User: The target is a bacterial methylated-DNA--[protein]-cysteine S-methyltransferase: MLPFGSMEAQERMAPAPQGLVEQPLRVLMPSPIGELGVELRGTTVTRLLIEPAPAEREIFLSLHGIDGSDFLDEVFGRLSEYFAGARRKLELELDLGACGLDSFTRRVLKETAKIPYGRTRTYQEIAEHTGRPGAGREVLSALLGNPIPILIPCHRVVHGKADFGGYVGGAERKIWLLDLESQGIQVY

The starting design is a 63-residue minibinder: MNFGKVSPRELFLLILDFIEEGGDVDEFLREFFEKYPESRSYINEEWLRLTFEEFKRFHDRRQ

Predicted starting complex, target first:
Amino acid sequence: MLPFGSMEAQERMAPAPQGLVEQPLRVLMPSPIGELGVELRGTTVTRLLIEPAPAEREIFLSLHGIDGSDFLDEVFGRLSEYFAGARRKLELELDLGACGLDSFTRRVLKETAKIPYGRTRTYQEIAEHTGRPGAGREVLSALLGNPIPILIPCHRVVHGKADFGGYVGGAERKIWLLDLESQGIQVY
Amino acid sequence: MNFGKVSPRELFLLILDFIEEGGDVDEFLREFFEKYPESRSYINEEWLRLTFEEFKRFHDRRQ
Repeated sequence: MLPFGSMEAQERMAPAPQGLVEQPLRVLMPSPIGELGVELRGTTVTRLLIEPAPAEREIFLSLHGIDGSDFLDEVFGRLSEYFAGARRKLELELDLGACGLDSFTRRVLKETAKIPYGRTRTYQEIAEHTGRPGAGREVLSALLGNPIPILIPCHRVVHGKADFGGYVGGAERKIWLLDLESQGIQVY
Repeated sequence: MNFGKVSPRELFLLILDFIEEGGDVDEFLREFFEKYPESRSYINEEWLRLTFEEFKRFHDRRQ
């Protein structure tokens, strides 16, 4: 029998996941929107950086000359298929536990993850779905801190048809991703 | 006949390598389709040109 929330919190805050035994793998991957820095632990994705800054880039390995895991090959393959328009659903396991996100940001990311490929929601709609109507600006701020863009599709949250709003990877990449998703599946 | 199909993953690595060697999109398209002629049945040439140009644009901005 779980005590009133505290035992559940302890179980979720139990000793570091198996990742202490298994070091994170950080790899730079090519893409049509620039270099991606992807961090993996076991079979989960824990971060994705779009064009990592020079200091951040230093902790990532190039694909060239490394022995990948089966999961690394799966992640790179699925992302590449997505960017080629050959995959709509990535279906990769994510772990946000180490990111230190506040509860509002977690709710925003959860609602954002529900937006289907090729569809959009407004910042105000997301705010309403998190139980904070009128908090659209705070939704934008939370989404700019998305630790795993693409897989958590913050590019699908917009102001409206003529104004897409900000994006963690910059406005030009947001437009590119929305264009990709508005076209049919490419031949592959 | 199905041997040698180029996956999106393989394609992106080929594009990156070609750009790092200093090649341009017209050279890439010629050499790619010469080496993988069957790929014309599943890779649209205009799409491939635009994709190469996106890789090149971001590569050049990092320089």

Where do they meet?

Expert: The binder's first helix lies against a helical stretch of the target from D73 to A84 and reaches target P30 and P32. Its fourth helix covers the target's S31 to G34 loop and pairs arginines with target E51 and E172. Binder Y42 and I43 rest against the target's last residue, Y188. All structures and binding effects here are model predictions, so experiments might show something different.

User: Should I expect F58W to boost binding?

Expert: No, expect a steep decline. Binder F58, in the fourth helix, sits against target P32, I33, G34 and R173. With tryptophan there, the binder has no reliable placement, perhaps because the larger ring does not fit this setting. The starting design remains the parent sequence.

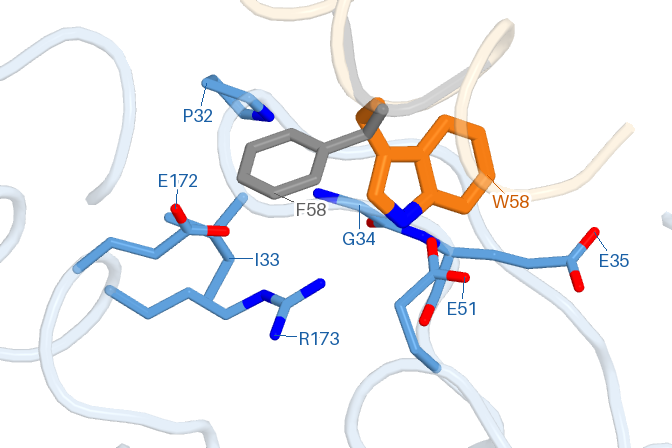
F58W laid onto the parent's pose, with the old side chain gray, the new one orange, and target residues including P32, I33, G34 and R173 blue. Only one of the repeated predictions is pictured each time, with dashes for its possible hydrogen bonds; the discussion ignores those that don't recur across predictions.

User: Can I order S41E without worrying about losing binding?

Expert: No, predicted binding drops sharply. Binder S41, in the third helix, has no consistent contact with the target, yet the mutant lacks a dependable bound position. The contacts do not explain this, and serine stays.

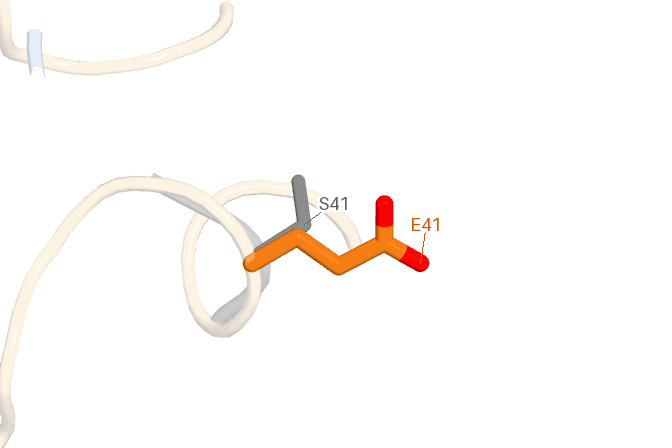
S41E laid onto the parent's pose, with no target residue near enough to draw.

User: Does the P8K mutant retain less affinity than the parent sequence?

Expert: Yes, it is predicted to retain far less. Binder P8, in the first helix, nestles against target S80, E81, A84 and Y188. The mutant cannot be placed with confidence, which suggests that a long, charged side chain is a poor replacement for the compact ring. Proline stays.

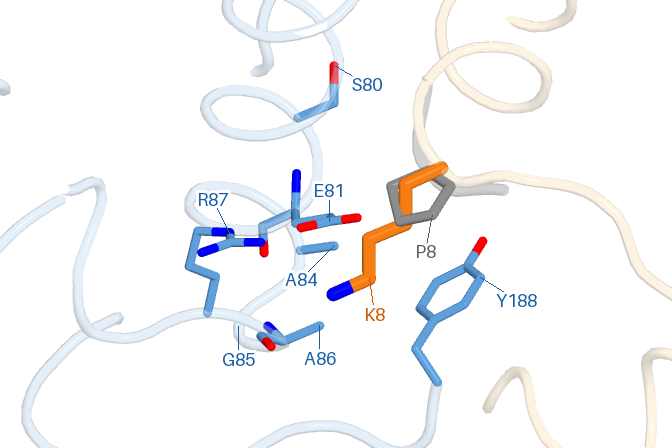
P8K laid onto the parent's pose, near target S80, E81, A84 and Y188.

User: Which better describes E54D: a stronger binder than the parent sequence, or a weaker one?

Expert: A stronger binder, as modelled. Binder E54, in the fourth helix, touches target P32. Aspartate keeps that contact and adds a hydrogen bond to target W176, plausibly because the shorter side chain positions its carboxylate better. E54D joins the parent sequence.

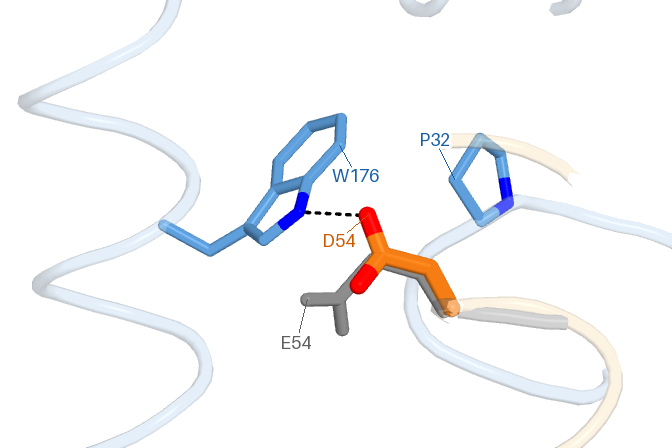
E54D beside target P32 and W176.

User: Could you say whether F58Y is a favourable change for binding?

Expert: It is predicted to be highly unfavourable. Binder F58 lies against target P32 to G34 and R173, whereas the mutant finds no convincing pose. Tyrosine adds only a hydroxyl, which may be costly to bury without a partner. The substitution is dropped.

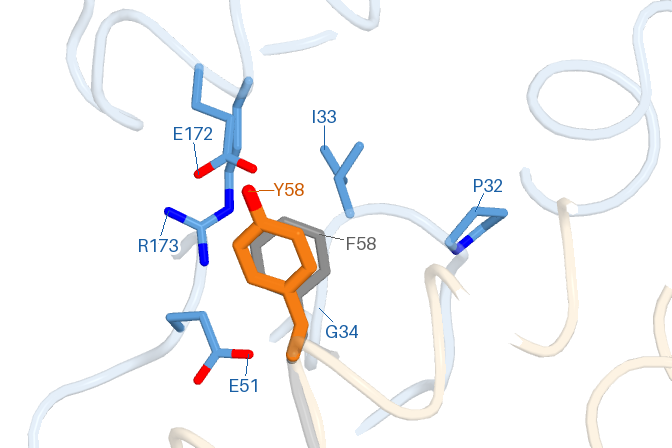
F58Y laid onto the parent's pose, near target P32, I33, G34 and R173.

User: Should I expect Y42K to boost binding?

Expert: No, expect a decline. Binder Y42, in the third helix, leans on target Y188, while lysine makes no lasting contact. Binder P8 and I43 also lose Y188, and binder D54 loses target P32. New contacts, from binder F3 to target A84 and from binder H59 to target S31 and G34, apparently do not compensate. Tyrosine stays.

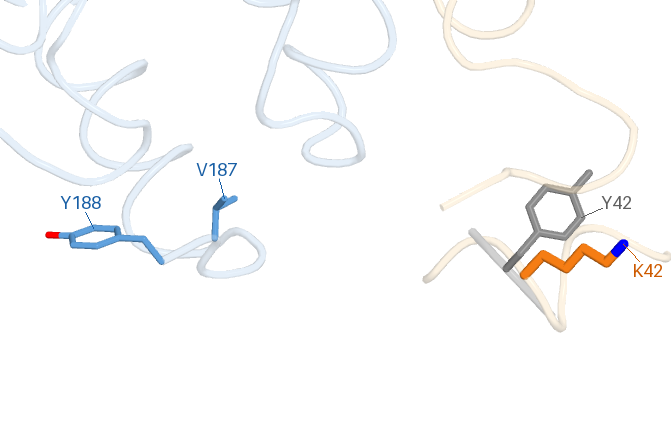
Y42K beside target V187 and Y188.

User: Can I order F58W, now on top of E54D, without worrying about losing binding?

Expert: Yes, binding is predicted to improve. Like phenylalanine, binder W58 touches target I33, G34 and R173. It also reaches target E172 and trades packing against target P32 for a hydrogen bond to its backbone, something an indole NH can offer and a phenyl ring cannot.

Only E54D separates this mutant from the earlier F58W, so the benefit appears to depend on position 54, one helical turn away. The parent sequence becomes E54D+F58W.

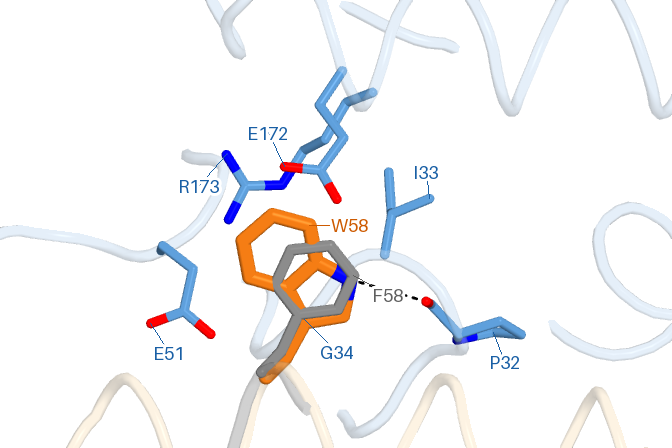
F58W among target P32, I33, G34, E172 and R173.

User: On this background, does Y42K retain less affinity than the parent sequence?

Expert: Yes, its predicted affinity is again lower. Lysine gives up the tyrosine's contact with target Y188, which also loses its packing with binder P8 and its hydrogen bond with the backbone of binder V6. Both Y42K mutants suggest that the aromatic ring helps hold Y188 against the binder. Tyrosine is kept.

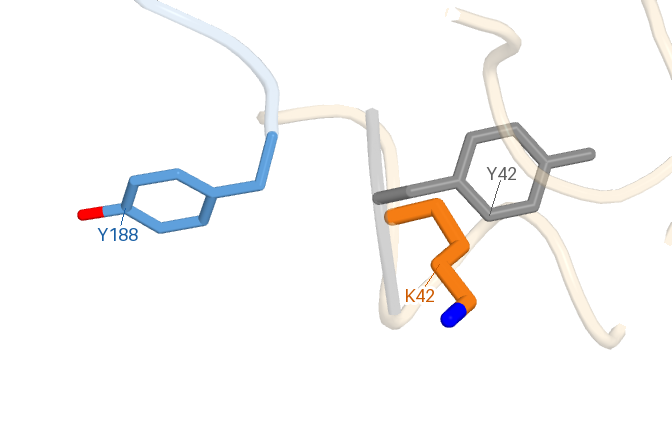
Y42K beside target Y188.

User: Is the F55H mutant a stronger binder than the parent sequence, or a weaker one?

Expert: A much weaker one, by prediction. Binder F55, in the fourth helix, covers target P30, S31 and P32, and histidine leaves the binding mode uncertain. It may be too polar for this proline-rich surface, and it is not carried forward.

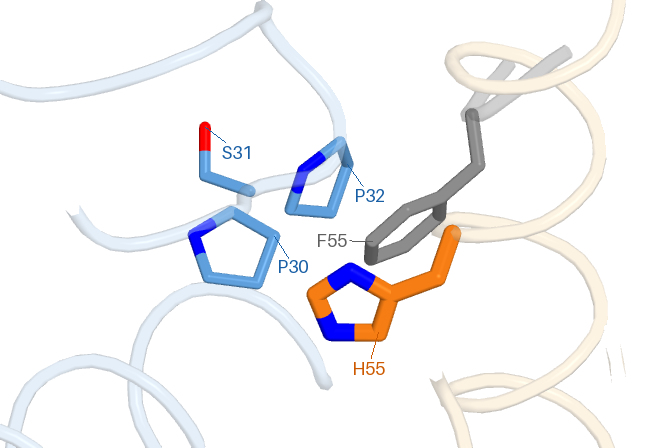
F55H beside target P30, S31 and P32.

User: Could you say whether P8L is favourable for binding?

Expert: It is computed to be unfavourable. Leucine touches target S80, E81, A84 and Y188 just as proline does, so the contacts do not explain the loss. Together with P8K, it suggests that proline's small size or rigid backbone matters here. P8 remains.

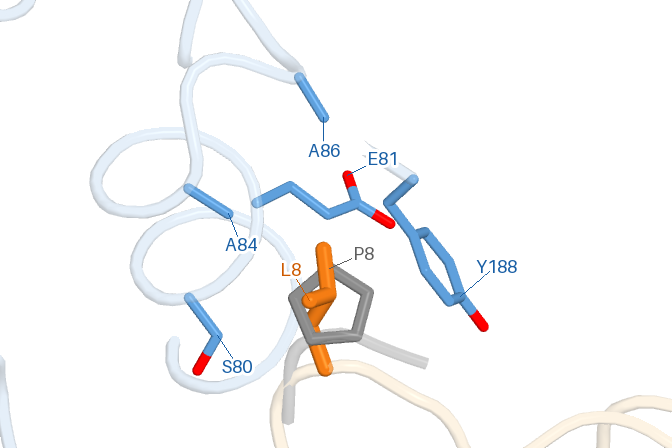
P8L among target S80, E81, A84 and Y188.

User: Should I expect D54V to boost binding?

Expert: No, expect a large decline. Binder D54 touches target P32 and hydrogen-bonds to target W176, while the mutant has no trustworthy pose. Valine cannot make that bond, and its branching near the backbone suits helices poorly, so either could contribute. Aspartate stays.

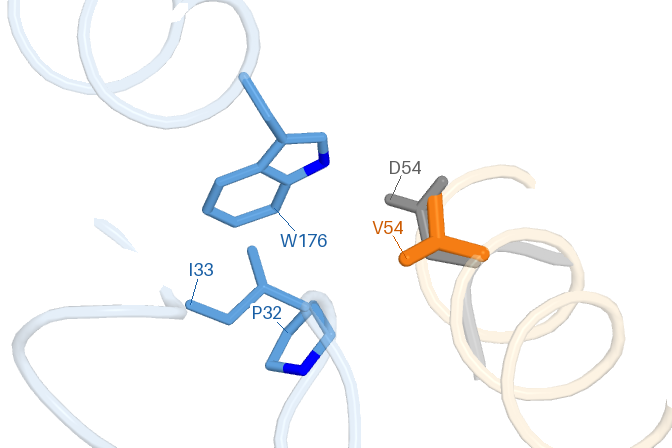
D54V laid onto the parent's pose, near target P32, I33 and W176.

User: Can I order F55L without worrying about losing binding?

Expert: No, binding is expected to fall steeply. Binder F55 lies across target P30 to P32, but with leucine no clear bound arrangement emerges. Being hydrophobic is apparently not enough, and the forked shape may fit badly. The parent sequence is unchanged.

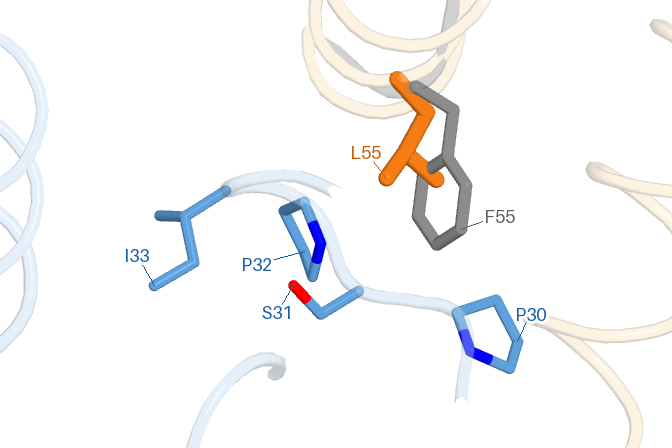
F55L laid onto the parent's pose, near target P30, S31, P32 and I33.

User: Does the F55M mutant retain less affinity than the parent sequence?

Expert: No, it is predicted to hold more. Of target P30, S31 and P32, methionine keeps only S31, and binder D54 loses its contact with P32 as well, so the contacts do not account for the gain. Possibly a flexible, unbranched, nonpolar chain adapts to this spot better than leucine or either ring. The parent sequence becomes E54D+F55M+F58W.

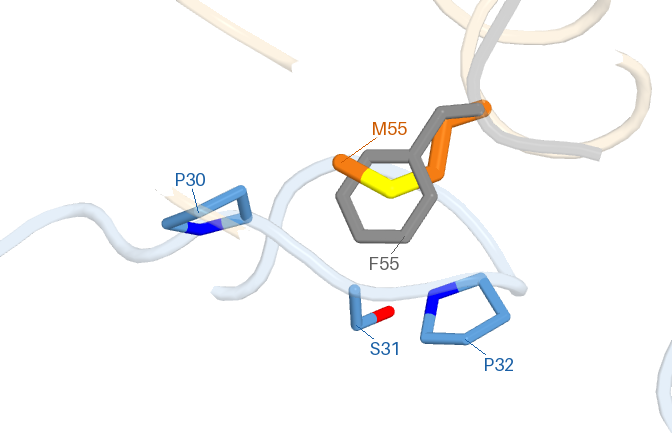
F55M beside target P30, S31 and P32.

User: Which better describes L16R: a stronger binder than the parent sequence, or a weaker one?

Expert: A far weaker one, as modelled. Binder L16, in the first helix, touches target P30, and so does arginine. Binder D17 loses a hydrogen bond to target H64. Placing a charge against the nonpolar proline ring is a plausible cost, and leucine stays.

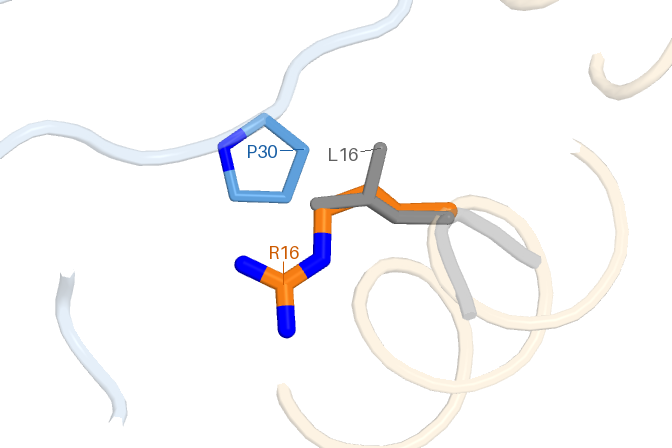
L16R beside target P30.

User: Could you say whether I43L is a favourable change?

Expert: It is predicted to be about neutral. Binder I43, in a loop, touches target Y188, and leucine keeps that contact while adding target V187. The bond from binder D17 to target H64 disappears here too, so its loss alone probably does not explain L16R. With no clear gain, isoleucine stays.

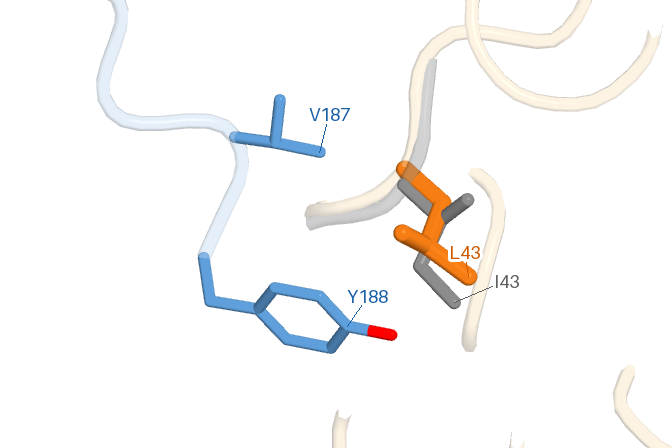
I43L beside target V187 and Y188.

User: Should I expect S7F to boost binding?

Expert: No, expect a major decline. Binder S7, in a loop, only grazes target Y188. The mutant sits differently on the target, with F7 lying against P32 and using its backbone to hydrogen-bond with the P32 backbone and with W176. These contacts belong to another arrangement, so they are not simply additions to the existing interface. Serine is kept.

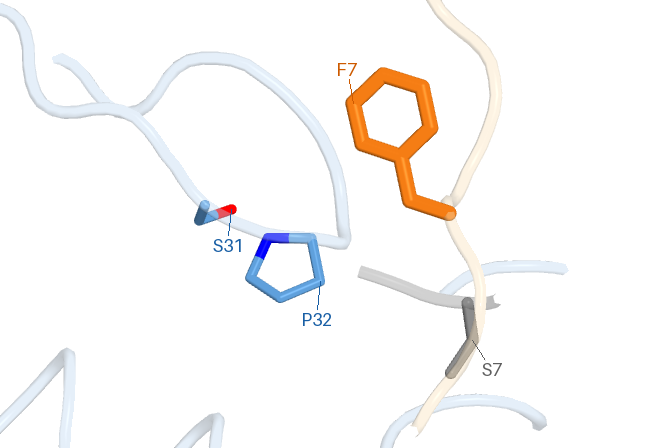
S7F with the parent binder laid onto the mutant's pose, near target S31 and P32.

User: Can I order L13A without worrying about losing binding?

Expert: No, predicted binding drops greatly. Binder L13, in the first helix, fits against target P30 and F76. Alanine loses F76 and scarcely reaches P30, probably leaving a hydrophobic patch poorly covered. Leucine stays.

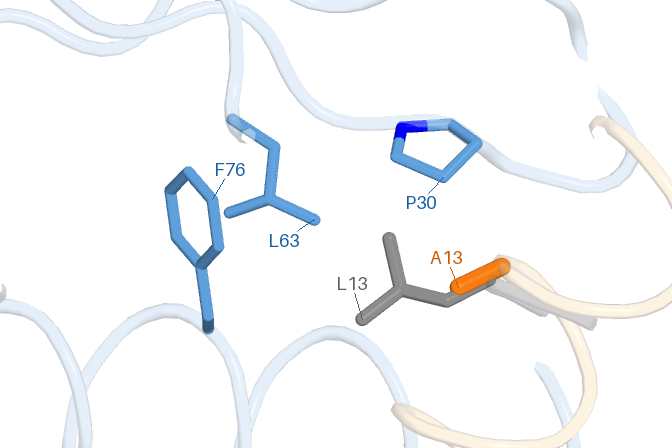
L13A near target P30, L63 and F76.

User: Which design comes out best overall?

Expert: E54D+F55M+F58W, which has a confidently modelled interface and is predicted to bind far better than the start. Its sequence is: MNFGKVSPRELFLLILDFIEEGGDVDEFLREFFEKYPESRSYINEEWLRLTFEDMKRWHDRRQ

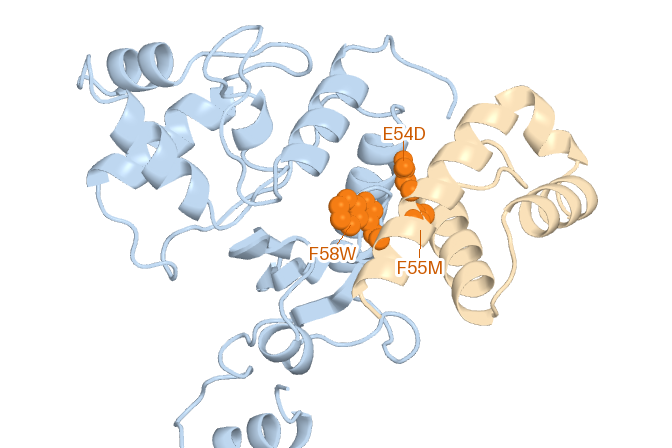
The whole final complex, with the target pale blue, the binder pale orange, and the side chains from E54D+F55M+F58W as orange spheres.

User: What does this target want from a binder?

Expert: Around the target's P30 to G34 stretch, the predictions favour a close fit with well-placed hydrogen bonds: a short acid at binder position 54 for target W176, flexible methionine at 55 for target S31, and tryptophan at 58 for the target P32 backbone. That tryptophan is favoured with D54 but disfavoured with E54.

On the binder's first helix, they favour compact P8 against target S80, E81 and A84, with hydrophobic L13 and L16 over target P30. Target Y188 is best met by aromatic binder Y42, with either isoleucine or leucine at 43. Binder F12 and W47 add packing, and salt bridges join binder R9 to target D73, binder R57 and R61 to target E172, and binder R62 to target E35 and E51, though no mutant tests these.

The predictions argue against lysine at binder positions 8 or 42, arginine at 16, leucine at 8, alanine at 13, valine at 54, histidine or leucine at 55, and tyrosine at 58. They also disfavour S7F and S41E, so a position with little target contact is not necessarily free to change.